Ranking minibinder variants against arsenate reductase

The target is arsenate reductase from Pseudomonadota, modelled with this sequence: MSVTIYHNPRCSKSRETLALLESNNVQPSVVEYLKTPLNEQQISTLISQLGFTSARELMRTKEDIYKELELKNEQNEDKLIAAMAANPKLIERPIVENNGKAALGRPPENVLSVL

The starting design is a 72-residue minibinder: NRKLTGEEKKRIFEGLMEQVEERVRENPGADDDDLVDLFSAMFDAVLEVEDPVLKRRLRRRHIAFKRRVYNQ

Predicted structure:
Amino acid sequence: MSVTIYHNPRCSKSRETLALLESNNVQPSVVEYLKTPLNEQQISTLISQLGFTSARELMRTKEDIYKELELKNEQNEDKLIAAMAANPKLIERPIVENNGKAALGRPPENVLSVL
Amino acid sequence: NRKLTGEEKKRIFEGLMEQVEERVRENPGADDDDLVDLFSAMFDAVLEVEDPVLKRRLRRRHIAFKRRVYNQ
């Protein structure tokens, strides 16, 4: 069993989620997706594992780049996924994945559901 | 129904910048949602400026400030 956290160490919710995993005796693989960007296939897989029906549900819509690219009006799901791959700041965090299921650590306790 | 002037938008922008500076002093290196909310509001203030000279100057300040904060 291999738990992965898609982590931003500068984000308090991401740090709280990592600490919660560790307090539950889980040592996750840590992916700093801002430094090692996810490709489109990885993002598409996470959207499915999160149980989302749209890529927009994974997007940080308050980011300047979301507004600059006018993504609010974008109807093509593949283009939304491509935008997240090209601009990793758009991706909501943290994401915890285990055995094909994923959850957002917002609040951090949500990730317990996939352990 | 009063539309804000460019100088009023500049003051809003500068006030938000001060709030970011305070946040950064309290939590150096943080990249949390309330910081993103402040930068988003700064961006909106720039977009609403009609004077192209002022708009370009504020946009340049926004980009430089954001880079400085996130590269700490």

The site is rich in charge. On one side, the binder's D31, D32 and D33, at the entrance to helix 2, meet target residues including R10, S12, R60, R93 and R106. On the other, the rest of helix 2 and part of helix 3 face the target's K62, D64, K67 and E68.

All structures here are computed, so every effect on binding is a prediction, not a measurement. Each design is made from the best one so far, called the incumbent, and compared with it.

What happens when F43I and D44A are made together in helix 2?

Result: The modelled interaction gets much weaker. In the starting binder, F43 lies against the target's D64, K67 and E68, while D44 forms a salt bridge with K67. The variant has no reliable binding pose. Losing the flat ring, the negative charge or both could be responsible, and the starting design remains the incumbent.

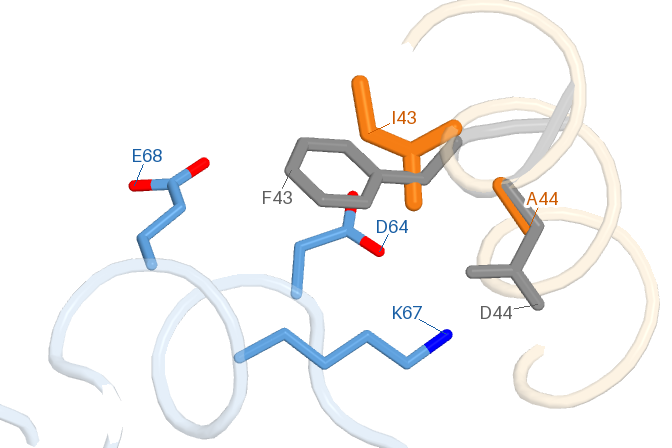
F43I and D44A laid onto the earlier design's pose, with old side chains in gray, new ones in orange and target residues D64, K67 and E68 in blue. Throughout, dashed lines are the polar contacts of just the one model drawn; the text counts only contacts that most of the models share.

How does S40Y, a turn earlier on that helix, compare?

Result: It is far inferior by the score. The binder's serine hydrogen-bonds to target K67 and to the backbone of target K62. With tyrosine, the binder cannot be placed with confidence, probably because the bulky ring does not fit where the chains approach so closely.

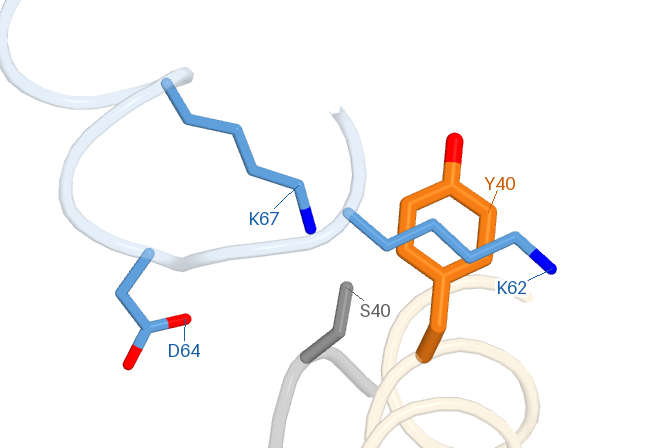
S40Y with target residues K62, D64 and K67.

What does F39E, also in helix 2, do?

Result: The predicted effect is strongly negative. The binder's F39 only grazes target D64, so lost contacts hardly explain why the pose becomes uncertain. The ring may support the binder's own fold, and a glutamate could also repel D64.

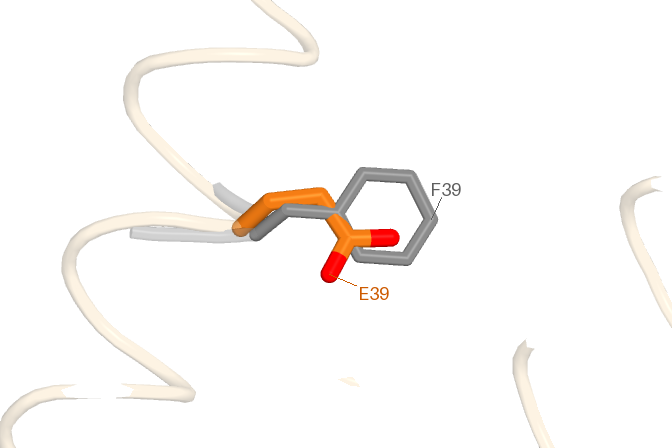
F39E, with no target residue close enough to be drawn.

What if D44N turns the helix 2 acid into an amide?

Result: The modelled interaction gets weaker. Asparagine still hydrogen-bonds to target K67, but the salt bridge is gone. Since the two side chains are nearly the same size, the charge itself appears to matter.

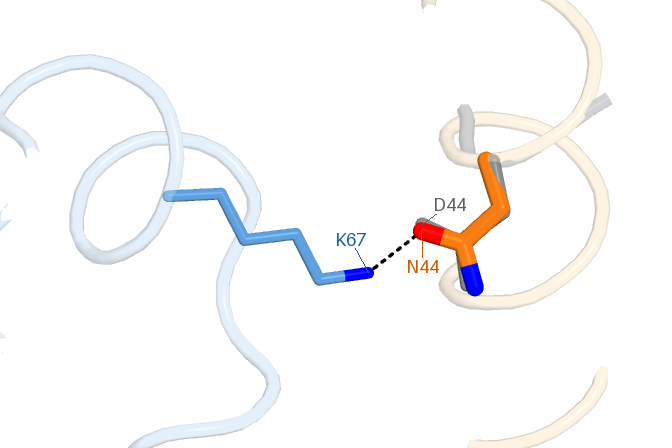
D44N beside target residue K67.

How do S40D and F43H fare as a pair?

Result: This design is far inferior by the score, and its placement is unreliable. The mutations replace both the serine that bonds to target K62 and K67 and the phenyl ring that covers target D64, K67 and E68. An acid near lysines can look attractive, but aspartate cannot donate a hydrogen bond as serine does, and histidine is smaller and more polar than phenylalanine. Either change could be at fault.

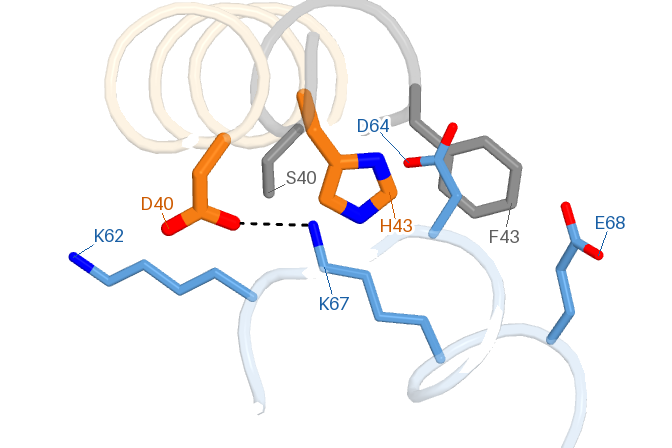
S40D and F43H with target residues K62, D64, K67 and E68.

What follows from F43R alone?

Result: A much weaker modelled interaction, with no dependable pose. Arginine might in principle pair with the target's D64 or E68, but the original ring also rests on the positive K67. This mixed patch seems to suit a flat, uncharged surface better than a flexible, positive side chain.

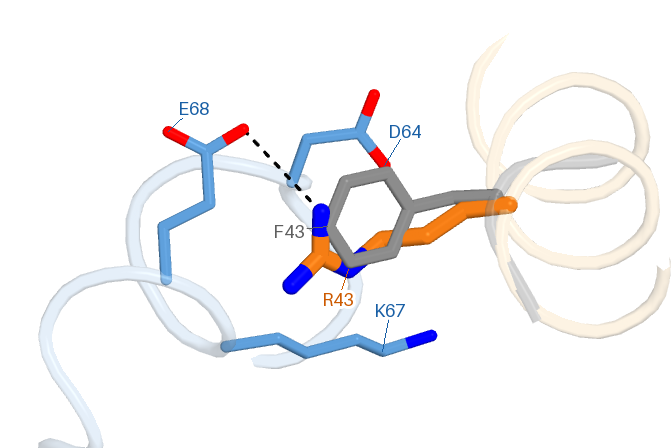
F43R with target residues D64, K67 and E68.

What about D44E, which lengthens the acid by one carbon?

Result: The predicted effect is negative. The variant gives no trustworthy pose, so it is unclear whether the salt bridge to target K67 survives. Taken with D44N, this suggests that binder position 44 depends on reach as well as charge.

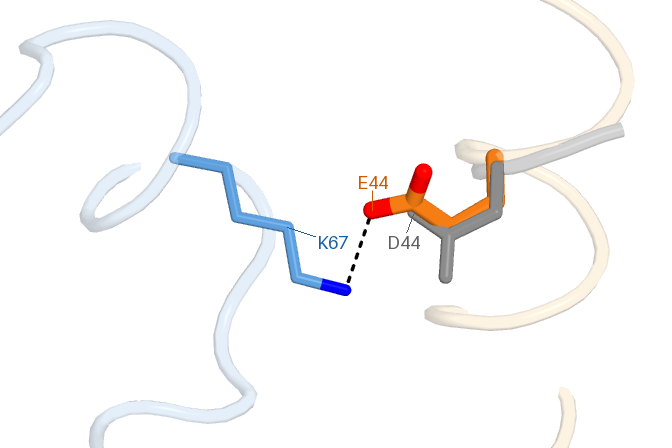
D44E beside target residue K67.

How does Y70L, at the end of helix 3, affect the design?

Result: The modelled interaction gets stronger. The tyrosine only brushes target R10, whereas the leucine and its binder neighbour N71 both engage R10 through backbone hydrogen bonds. A leucine side chain cannot form such bonds, so it may help by letting the end of the chain settle closer. The Y70L design becomes the incumbent.

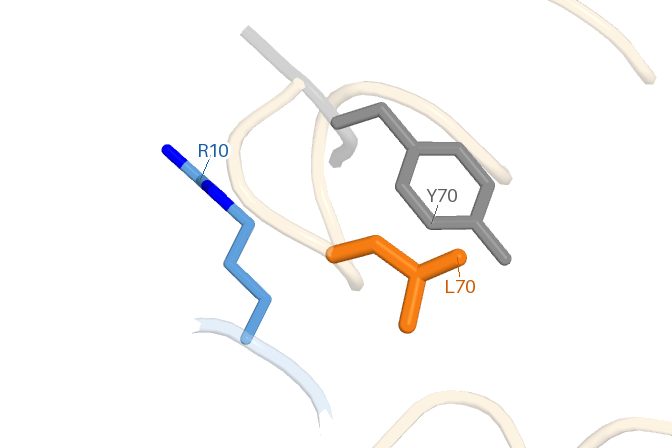
Y70L beside target residue R10.

What happens when A41M and F43Y are added in helix 2?

Result: The predicted effect is strongly negative, and no convincing pose emerges. In the incumbent, A41 has only marginal contact with target K67, while F43 sits against target D64 and K67. Both mutations add bulk and could cause crowding, but this design alone cannot separate them.

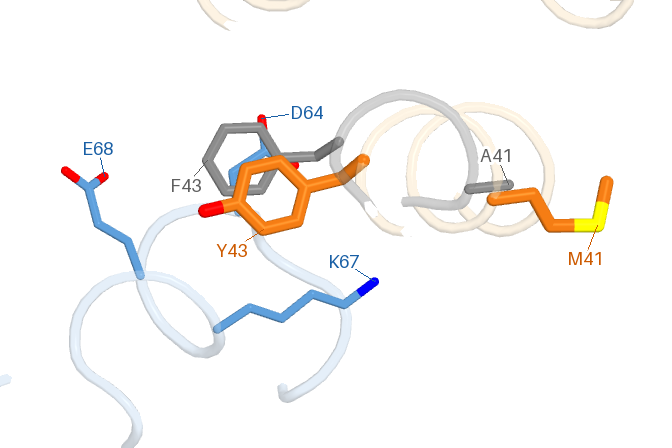
A41M and F43Y with target residues D64, K67 and E68.

What do D33Y and L47R, at opposite ends of helix 2, do together?

Result: The design is far inferior by the score. The incumbent's D33 forms salt bridges with the target's R60, R93 and R106, and its L47 leans on target K67. The variant has no reliable pose. Removing an acid from an arginine cluster and putting a positive charge beside a lysine are both plausible causes.

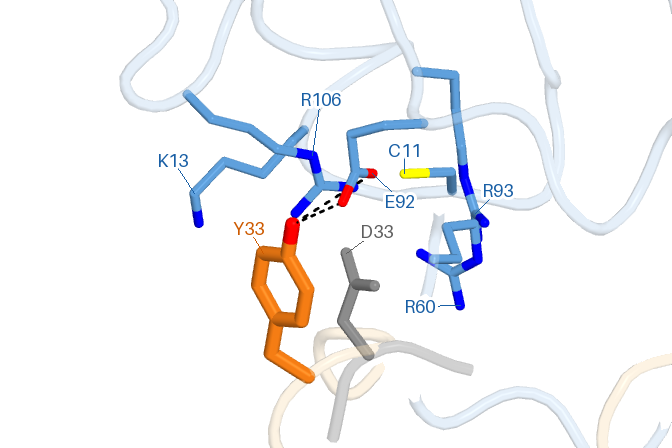
D33Y among target residues including R60, R93 and R106.

How does V36M, in helix 2, compare?

Result: It is superior by the score. Both valine and methionine pack against target K62, so the gain comes with no new partner. The longer, more flexible methionine may fit the hydrocarbon part of the lysine more snugly. V36M joins Y70L in the incumbent.

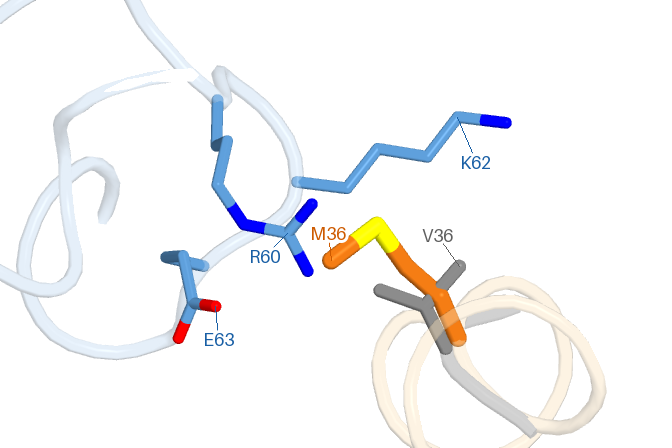
V36M with target residues R60, K62 and E63.

What does F43Y do on its own?

Result: The modelled interaction is about unchanged. Tyrosine keeps the packing on target D64 and K67 but not E68. Elsewhere, the backbone hydrogen bond between binder L70 and target R10, absent from the incumbent's model, reappears. This tolerance points toward A41M as the problem in the earlier pair, although that design also lacks V36M. The incumbent keeps F43.

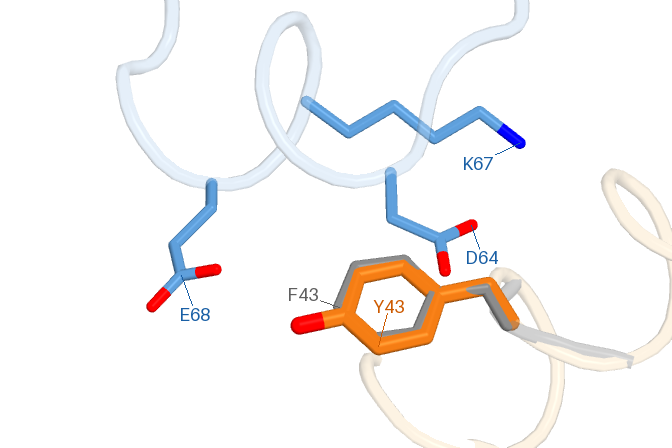
F43Y with target residues D64, K67 and E68.

What if D33N is combined with F43A?

Result: The modelled interaction gets much weaker, and the pose becomes uncertain. Asparagine removes the charge facing the target's R60, R93 and R106, while alanine removes the ring covering its D64, K67 and E68. With both sides of the site disturbed, neither mutation can be singled out.

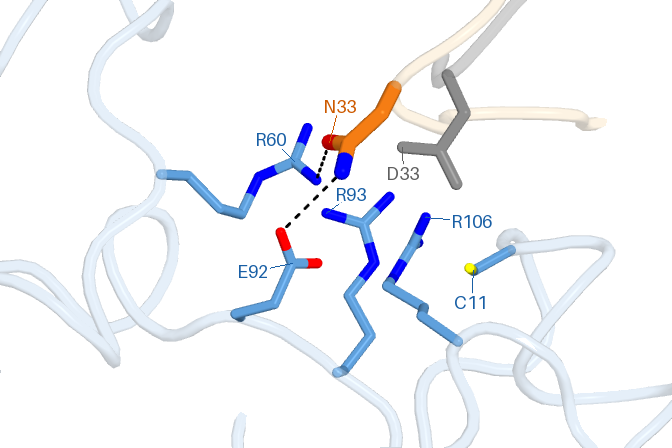
D33N among target residues including R60, R93 and R106.

How does F39H fare?

Result: It is inferior by the score. Like phenylalanine, histidine scarcely reaches target D64, but contacts shift elsewhere. Binder D31 leaves target S12 for N8 and R10, and binder D32 loses its salt bridge to target R60. As with F39E, a polar replacement may act indirectly, by altering how the binder's helices sit.

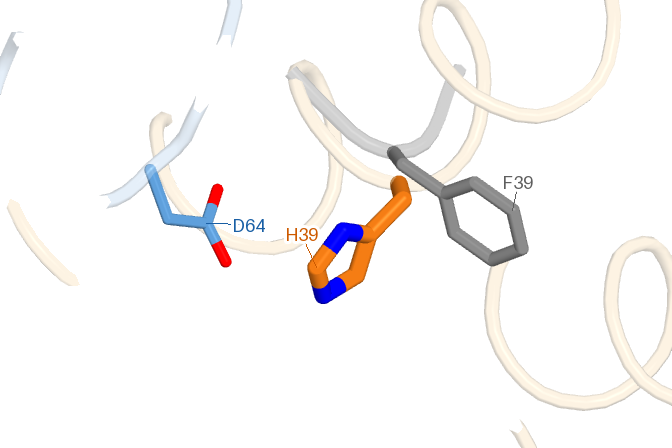
F39H near target residue D64.

What comes of pairing D32E in helix 2 with R59K in helix 3?

Result: The predicted effect is positive. The contacts do not explain why. Binder position 32 gives up salt bridges to target R60 and R93 while staying near the like-charged target E63, and binder K59 simply retains the arginine's salt bridge to target E68. Both mutations enter the incumbent, with the credit unresolved.

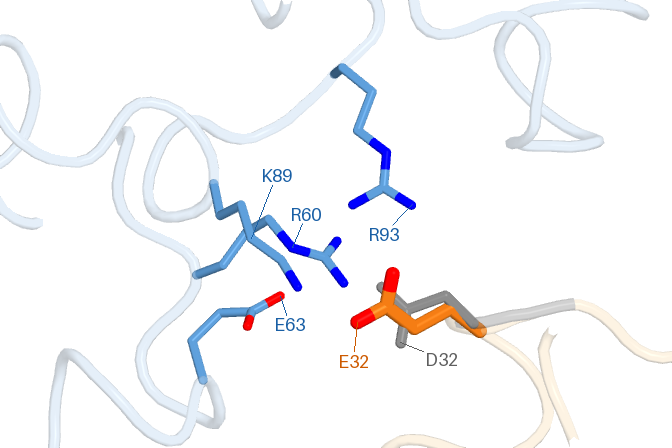
D32E with target residues R60, E63, K89 and R93.

What happens with D33M alone?

Result: The modelled interaction gets much weaker. The salt bridges to the target's R60, R93 and R106 give way to a glancing contact with R106. Binder D31 also loses its hydrogen bond to the backbone of target S12, and binder N71 its bond to target R10. This mutation isolates position 33 and suggests that its carboxylate anchors this side of the interface.

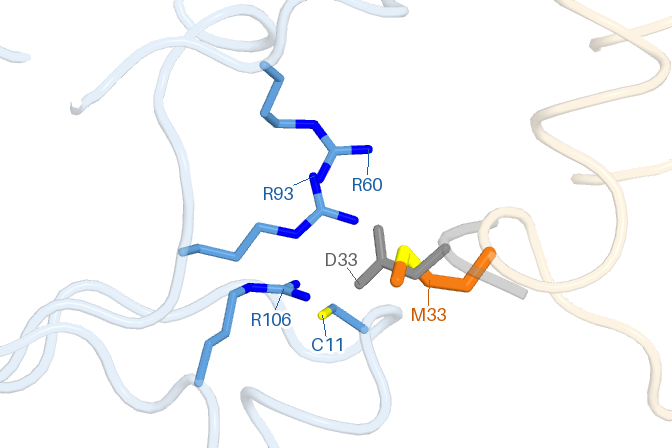
D33M with target residues C11, R60, R93 and R106.

How does H62K, in helix 3, compare?

Result: It is about level by the score. The histidine hydrogen-bonds to target D64, whereas the lysine packs against it and forms a salt bridge. However, binder K66 loses its own bridge to D64, so one lysine appears merely to stand in for another. The incumbent keeps H62.

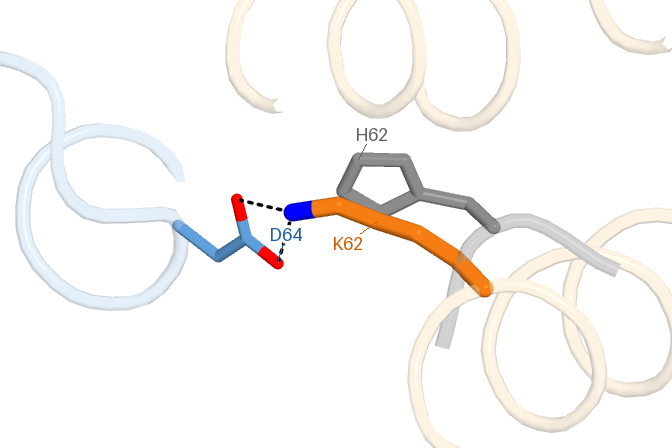
H62K beside target residue D64.

The best design overall carries D32E, V36M, R59K and Y70L. It has a confidently predicted interface and a far stronger modelled interaction than the start. Its sequence is: NRKLTGEEKKRIFEGLMEQVEERVRENPGADEDDLMDLFSAMFDAVLEVEDPVLKRRLKRRHIAFKRRVLNQ

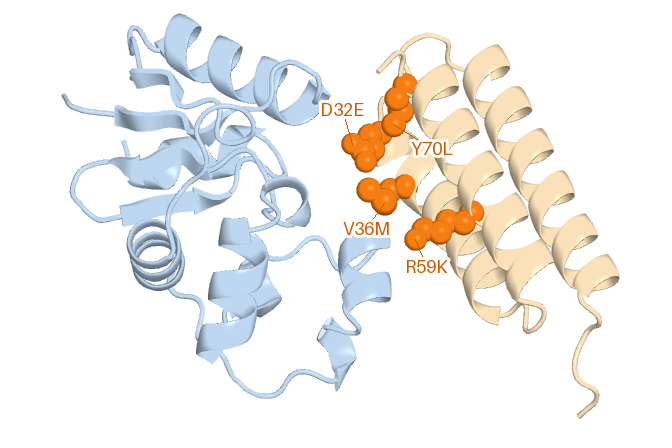
The whole final complex, with the target in pale blue, the binder in pale orange and the side chains that differ from the start as orange spheres.

What does this target want from a binder?

The predictions favor short acids facing its positive residues: binder D33 at the R60, R93 and R106 cluster, and binder D44 at K67. Between them on helix 2, they favor methionine over valine at 36 against target K62, a small hydrogen-bonding serine at 40, and phenylalanine or tyrosine at 43 over target D64 and K67. Binder F39 is worth keeping despite its slight contact.

Around this core, the favored design sets D31 against target S12 and L47 against target K67, while its K59, H62 and K66 meet the target's acidic E68 and D64. Leucine is preferred to tyrosine at binder position 70, near target R10, and binder E32 and K59 are supported only as a pair.

The predictions argue against removing the charge at binder position 33 or 44, lengthening the acid at 44, or placing a bulky ring at 40, a polar residue at 39 or arginine at 43. Methionine at 41 is suspect, and another lysine aimed at target D64 brings no predicted gain.